# Fitting a nanobody to a DinB family protein

The surface this nanobody covers, on a DinB family protein from Bacteroidota, is mostly helical. It offers an aromatic patch, a cluster of histidines, a pair of acidic residues and several arginines.

Target sequence: MKNYLDALETQRTLLLEKTEHLNTPQYNVIPPGYNNNIIWNMGHTLVVSESYLYRNTPFARPAHPFDTAVFKRGTRPDQALNDFGISLVRKSLHDTVPVFQKMLEESGHEINRLITEEDLRFVLFHESIHYRTISALMQYSQ

Starting nanobody: QVQLVESGGGLVQAEGSLRLSCLVSGDVFDIDDMGWYRQAPGKQREFVARISDEDIIMYADSVRGRFTISKDNSKKTLYLQMGSLQPEDTAVYYCRLLADEIYWGQGTQVTVSS

Here is the predicted structure of the unmutated complex.
Amino acid sequence: MKNYLDALETQRTLLLEKTEHLNTPQYNVIPPGYNNNIIWNMGHTLVVSESYLYRNTPFARPAHPFDTAVFKRGTRPDQALNDFGISLVRKSLHDTVPVFQKMLEESGHEINRLITEEDLRFVLFHESIHYRTISALMQYSQ
Amino acid sequence: QVQLVESGGGLVQAEGSLRLSCLVSGDVFDIDDMGWYRQAPGKQREFVARISDEDIIMYADSVRGRFTISKDNSKKTLYLQMGSLQPEDTAVYYCRLLADEIYWGQGTQVTVSS
Repeated sequence: MKNYLDALETQRTLLLEKTEHLNTPQYNVIPPGYNNNIIWNMGHTLVVSESYLYRNTPFARPAHPFDTAVFKRGTRPDQALNDFGISLVRKSLHDTVPVFQKMLEESGHEINRLITEEDLRFVLFHESIHYRTISALMQYSQ
Repeated sequence: QVQLVESGGGLVQAEGSLRLSCLVSGDVFDIDDMGWYRQAPGKQREFVARISDEDIIMYADSVRGRFTISKDNSKKTLYLQMGSLQPEDTAVYYCRLLADEIYWGQGTQVTVSS
């Protein structure tokens, strides 16, 4: 169980490093044949990961200084995010695992009673799919 | 109220096939995925297959290549097509819905005789 949380944090680090050099237009472009962009895929992994991590817990989901509803399943980008908005999403992605681990530690809850191993494996798998989508989008907006 | 009702279980010979169905009734919000779990006598409930709202599919290694999960959103029904069944597939099969809450069905028995 801890190994899957560590793997998720590693994936987040890789994603944040991969996208660190992009400028604001690159985050926001929707290429021909796509329905979304890099920043939407990043925000979407945040929303989905929190849905799985928090669903069966007594914890309140973290508050974010941006509207997470725009990244839910079935949505599409309708407004570009500026540099500041992008930086807020990136910070929330960085903090997902440390924040959740702190809530487990402070509450004394054991992760294996809250989340199945298969649910954590699925979060990792889902994240890897969107990581590949982001890689493809980056090649398009070179 | 949300209810999940499994059907399609029964007794089948080894190498046989069965198709399980799970009908979802009631209003469900924020669906993440649906899946199948099973519990054999004396064992813990184990994962079989899942399909996400984005149609991303995962299988347990023990069933990959033999079982196929699918859904029909218009009928609010989840399916599990089980092929090449073996006695070790004998279990009560449960439907699970991950949404605003976690919902479970009451289970359907699958028995595979040699």

All structures and outcomes here are computed rather than measured, with each effect judged by comparing predicted interfaces. Every step mutates the best design so far and is compared with it. Numbering is sequential along each chain, not an antibody scheme.

## Step 1: R50N, S52V and I57V

Q: Which way does predicted binding move with R50N, S52V and I57V?

A: Sharply downward, so the starting design stays. In the binder's CDR2, Arg50 forms a salt bridge with target Asp119, Ser52 rests on target Phe122, and Ile57 grazes target Phe125. The variant cannot be placed reliably. Losing the arginine is a plausible cause, though it is not isolated here.

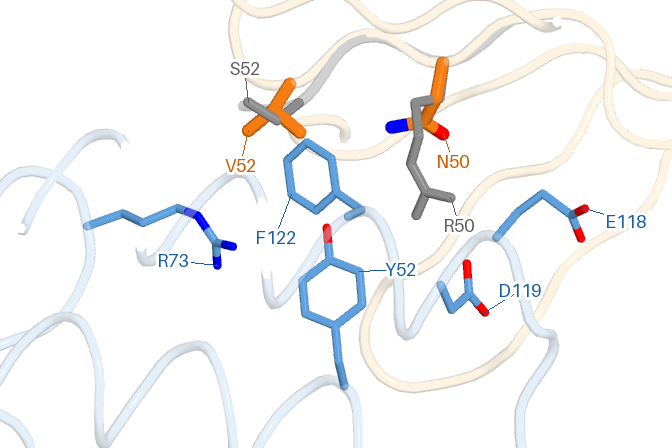
R50N and S52V overlaid on the earlier pose, with old side chains gray, new ones orange, and target residues including Glu118, Asp119 and Phe122 blue. Dashes in these pictures mark polar contacts in a single prediction; the text goes by what most predictions agree on, which may be fewer bonds.

## Step 2: D33Y and I57V

Q: Which is predicted to bind more tightly, the D33Y and I57V variant or the starting design?

A: The starting design, by far. Asp33 in CDR1 hydrogen-bonds to target Tyr52, and a bulky ring may not fit in its place. With no dependable structure and I57V also present, that remains a guess.

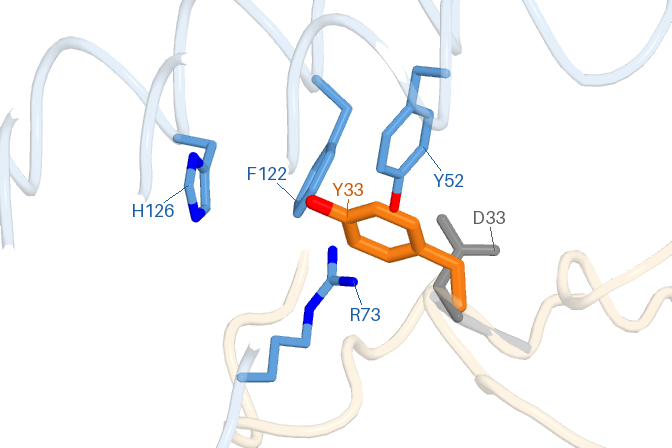
D33Y overlaid on the earlier pose, near target Tyr52, Arg73, Phe122 and His126.

## Step 3: D32E

Q: Is D32E expected to make the binder stick better?

A: No, predicted binding worsens, and the mutation is dropped. Binder Asp32 hydrogen-bonds to target Ser51 and forms salt bridges with Arg55 and Arg73. The longer glutamate keeps these links but stops packing against Arg73, a small difference that does not clearly explain the result.

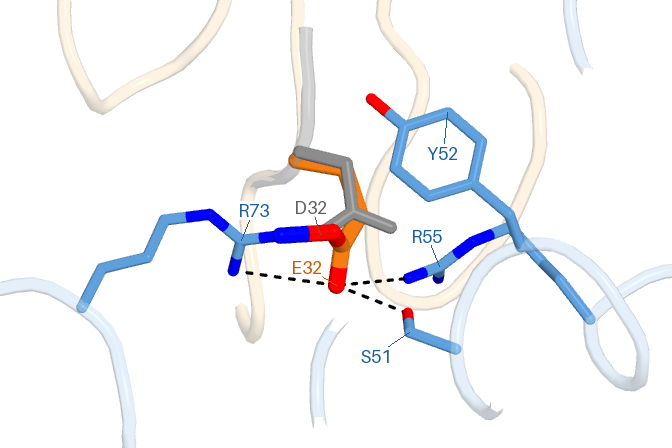
D32E beside target Ser51, Tyr52, Arg55 and Arg73.

## Step 4: D32W and L98N

Q: In which direction do D32W and L98N shift modelled binding?

A: Steeply down, and neither is kept. Tryptophan removes the charge facing target Arg55 and Arg73, while asparagine replaces a CDR3 leucine lying against target Tyr52 and Arg55. Either loss could explain why no convincing complex emerges.

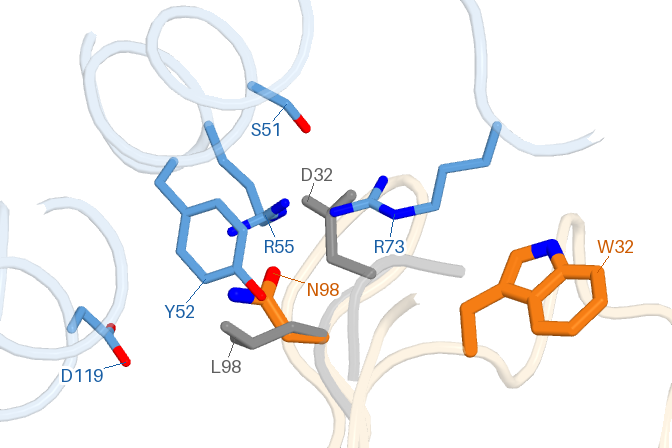
D32W and L98N overlaid on the earlier pose, near target Tyr52, Arg55 and Arg73.

## Step 5: I56L

Q: Between the I56L variant and the starting design, which has the tighter predicted grip?

A: The variant, which becomes the best design so far. Binder Ile56 sits against target Phe122, Phe125 and Ile129. Leucine keeps that company and also reaches His126. It branches farther from the backbone, which may suit the shape of this hydrophobic patch.

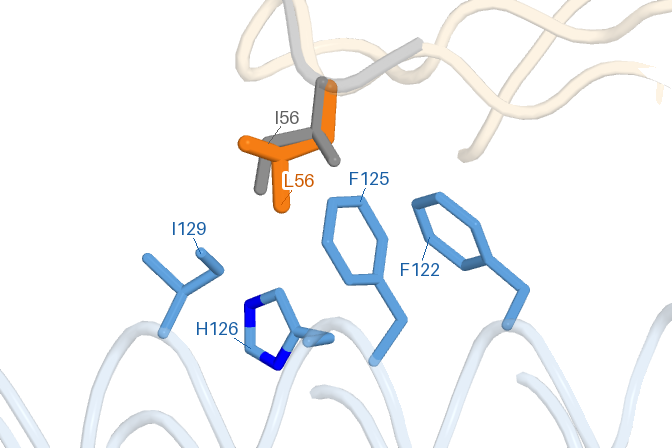
I56L with target Phe122, Phe125, His126 and Ile129.

## Step 6: D32E, L98W and E101Y

Q: Do D32E, L98W and E101Y improve predicted binding?

A: No, they make it far worse and are discarded. Binder Asp32 and Leu98 both meet target Tyr52 and Arg55, while binder Glu101 has no consistent partner. Enlarging both contacting side chains might crowd that spot, but the variant's placement is too uncertain to tell.

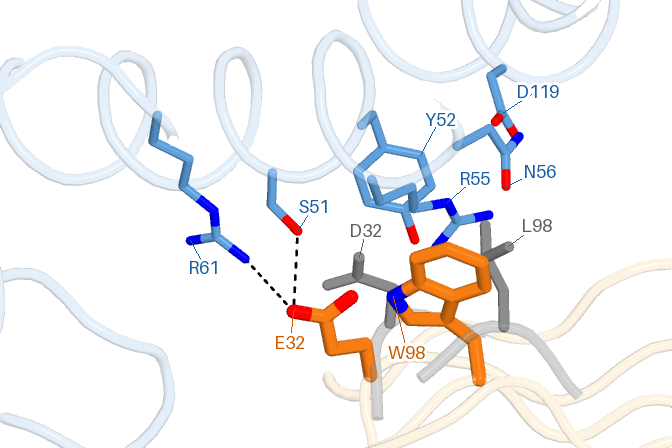
D32E and L98W near target Ser51, Tyr52, Arg55 and Asn56.

## Step 7: D32E and M58Q

Q: What happens to computed binding with D32E and M58Q?

A: It deteriorates badly, so neither carries forward. Binder Glu32 still engages target Ser51 and Arg55 but loses aspartate's contact with Tyr52. In CDR2, Gln58 keeps methionine's contact with target Phe122 but not Arg121, and binder Leu56 slips off target Phe125. Thinner packing may be responsible, though neither mutation can be singled out.

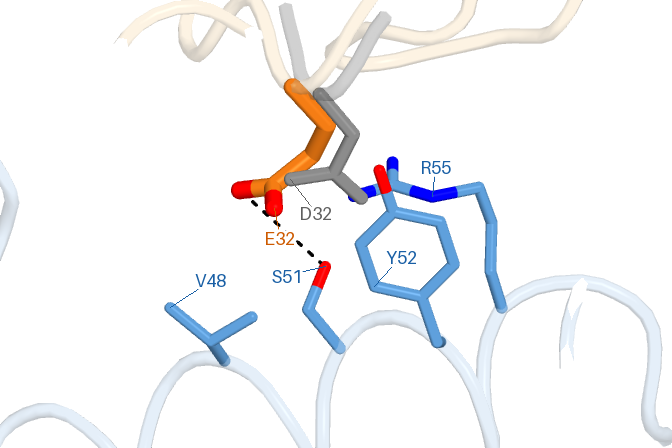
D32E with target Val48, Ser51, Tyr52 and Arg55.

## Step 8: M58Q, L98W and I102E

Q: Which is expected to bind more tightly, the M58Q, L98W and I102E variant or the best design so far?

A: The variant, and all three mutations join I56L. Binder Gln58 trades packing against target Arg121 and Phe122 for a hydrogen bond to the backbone of Glu118. Trp98 leans on target Arg55 without leucine's Tyr52 contact, and Glu102 gives up isoleucine's contacts with target Arg55 and Asn56.

Charges rearrange too. Binder Asp33 gains a salt bridge to target Arg55, binder Arg50 comes near that same positive charge, and binder Arg96 loses its bridge to target Asp119. The new polar links may outweigh the losses, but the credit belongs to the set.

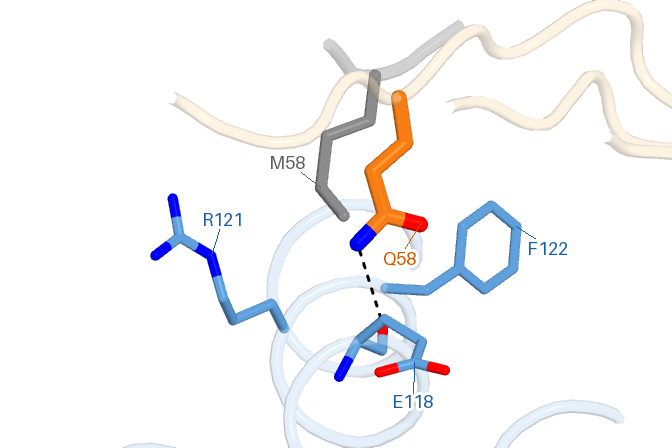
M58Q with target Glu118, Arg121 and Phe122.

## Step 9: D32E and W98Y

Q: Are D32E and W98Y predicted to help the binder hold on?

A: No, modelled binding is much weaker, and both are dropped. Binder Asp32 pairs with target Arg55 and Arg73, and Trp98 also rests on Arg55. Changing both may unsettle that arginine's surroundings, though there is no trustworthy pose to check.

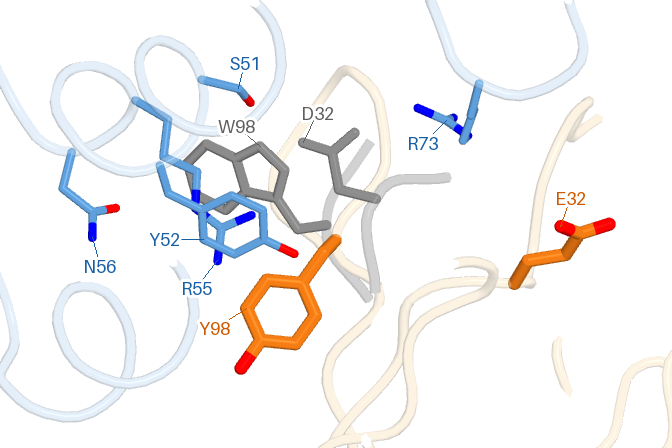
D32E and W98Y overlaid on the earlier pose, near target Ser51, Arg55 and Arg73.

## Step 10: R50K

Q: Which way does R50K move predicted binding?

A: Far downward, so arginine stays. Binder Lys50 retains the salt bridge to target Asp119 but loses the packing there, along with the packing and backbone hydrogen bond at Glu118. Charge alone seems insufficient: arginine's broad, flat tip offers more surface and can donate hydrogen bonds over a wider span.

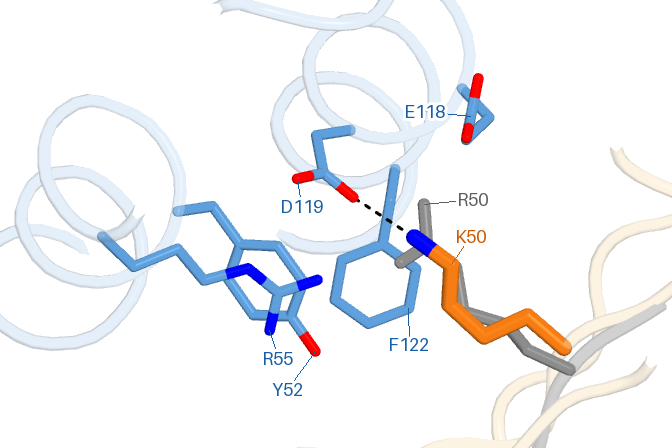
R50K with target Arg55, Glu118, Asp119 and Phe122.

## Step 11: I31T and D32E

Q: Does the I31T and D32E variant or the best design so far bind more tightly in the prediction?

A: The variant does, and both mutations are kept. Binder Thr31 brushes target Arg73, where isoleucine had no stable contact. Glu32 keeps the salt bridge to target Arg55, loses the one to Arg73 and gains a hydrogen bond to Ser51. Binder Arg50 also regains contact with target Phe122.

D32E alone hurt the starting design, so its effect may depend on Thr31 or the earlier mutations. Alternatively, I31T may supply the gain.

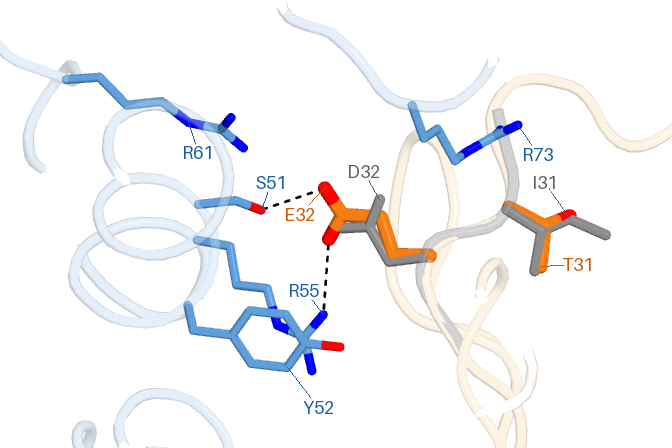
D32E and I31T with target Ser51, Arg55, Arg61 and Arg73.

## Step 12: E32Q, E54G and L56F

Q: Do E32Q, E54G and L56F strengthen computed binding?

A: No, they weaken it greatly and are set aside. Gln32 lacks the charge that pairs with target Arg55. Glycine erases binder Glu54's hydrogen bonds to target His44, His126 and His130, and Phe56 adds bulk at the hydrophobic patch. The variant finds no reliable position, and any of these changes could be why.

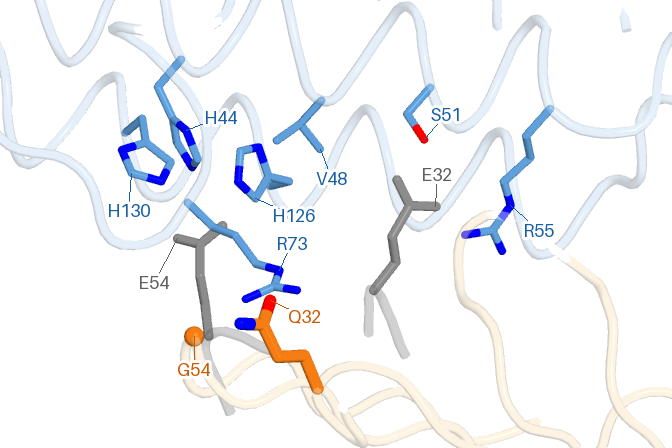
E54G and E32Q overlaid on the earlier pose, near target His44, Arg55, His126 and His130.

## Step 13: S52N, D53N and R96Y

Q: How does predicted binding respond to S52N, D53N and R96Y?

A: It declines, and none is kept. Binder Asn52 still touches target Phe122, while Asn53 swaps a salt bridge with target Arg73 for a backbone hydrogen bond. Tyr96 removes a positive charge near target Arg55, but binder Tyr37 and Arg50 lose their hold on target Glu118. Those losses may outweigh any relief from repulsion.

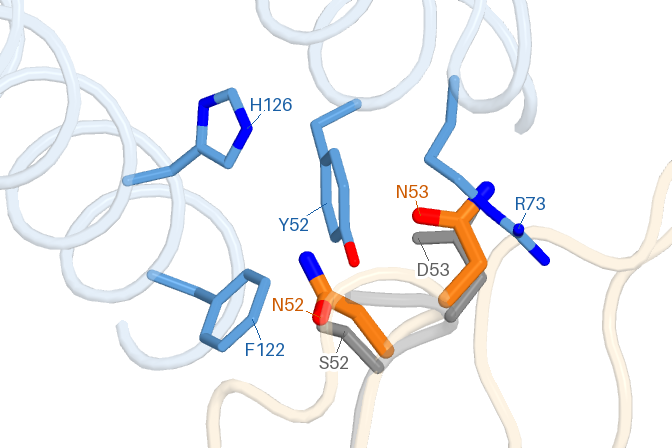
S52N and D53N with target Tyr52, Arg73, Phe122 and His126.

## Step 14: F29T and E32L

Q: Which has the stronger modelled binding, the F29T and E32L variant or the best design so far?

A: The best design so far, by a wide margin. Binder Phe29 has no regular target contact, though it may support CDR1. Leucine cannot reproduce binder Glu32's polar links to target Ser51 and Arg55, a plausible but unproven reason why the variant does not dock convincingly.

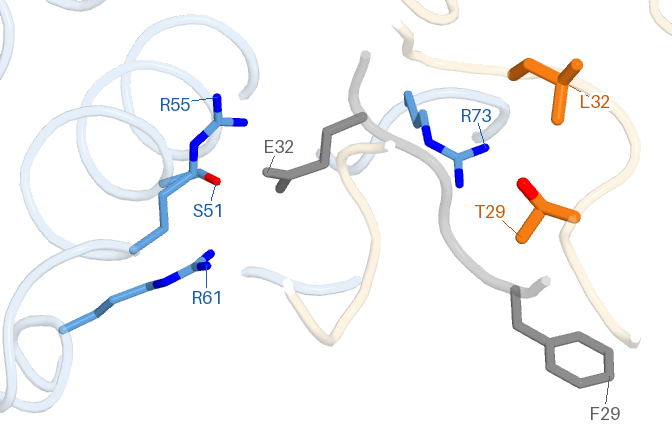
E32L and F29T overlaid on the earlier pose, near target Ser51, Arg55, Arg61 and Arg73.

## Step 15: I57T

Q: Is I57T expected to make the binder stick better?

A: No, predicted binding stays roughly where it was, and Ile57 remains. Either side chain only skims target Phe125, which probably explains why a smaller, more polar one matters so little.

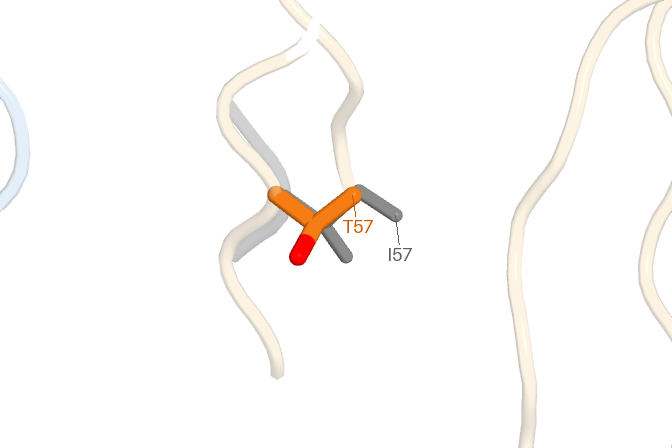
I57T, with no target residue close enough to draw.

## Step 16: R50K

Q: With Thr31 and Glu32 now in the binder, which way does R50K move predicted binding?

A: Sharply down again, and arginine is retained. Binder Arg50 engages target Glu118, Asp119 and Phe122, whereas the lysine variant yields no credible complex. This again suggests that arginine's shape matters beyond its charge.

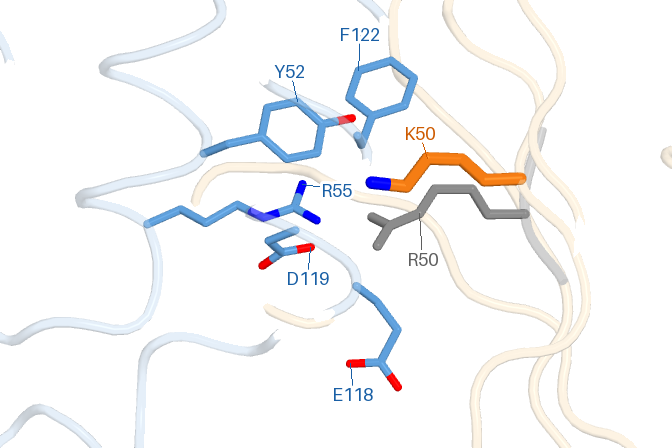
R50K near target Tyr52, Glu118, Asp119 and Phe122.

## The final design

The best design overall carries I31T, D32E, I56L, M58Q, L98W and I102E, and is predicted to bind far better than the start.

Final sequence: QVQLVESGGGLVQAEGSLRLSCLVSGDVFDTEDMGWYRQAPGKQREFVARISDEDLIQYADSVRGRFTISKDNSKKTLYLQMGSLQPEDTAVYYCRLWADEEYWGQGTQVTVSS

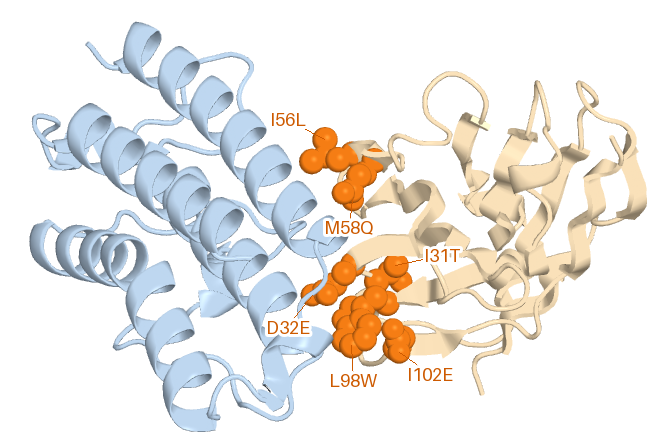
The final complex, with the target pale blue, the binder pale orange and the mutated side chains as orange spheres.

## What this target wants

The predictions favor an interface centred on CDR2: arginine at binder position 50 for target Glu118 and Asp119, and leucine at 56 for the patch around target Phe122 and Phe125. Binder Glu54 faces the target's histidines and Asp53 pairs with target Arg73, though neither is tested alone.

In CDR1, they favor acids at 32 and 33, facing target Ser51, Tyr52 and Arg55. Glutamate at 32 comes out ahead only alongside Thr31. Binder Gln58, bonded to the backbone of target Glu118, and Trp98, against target Arg55 and Asn56, are supported as a set with Glu102.

The predictions argue most clearly against lysine at 50. They also disfavor combinations that remove the acids at 32, 33, 53 or 54, and they caution against assuming that a swap is harmless because it preserves charge.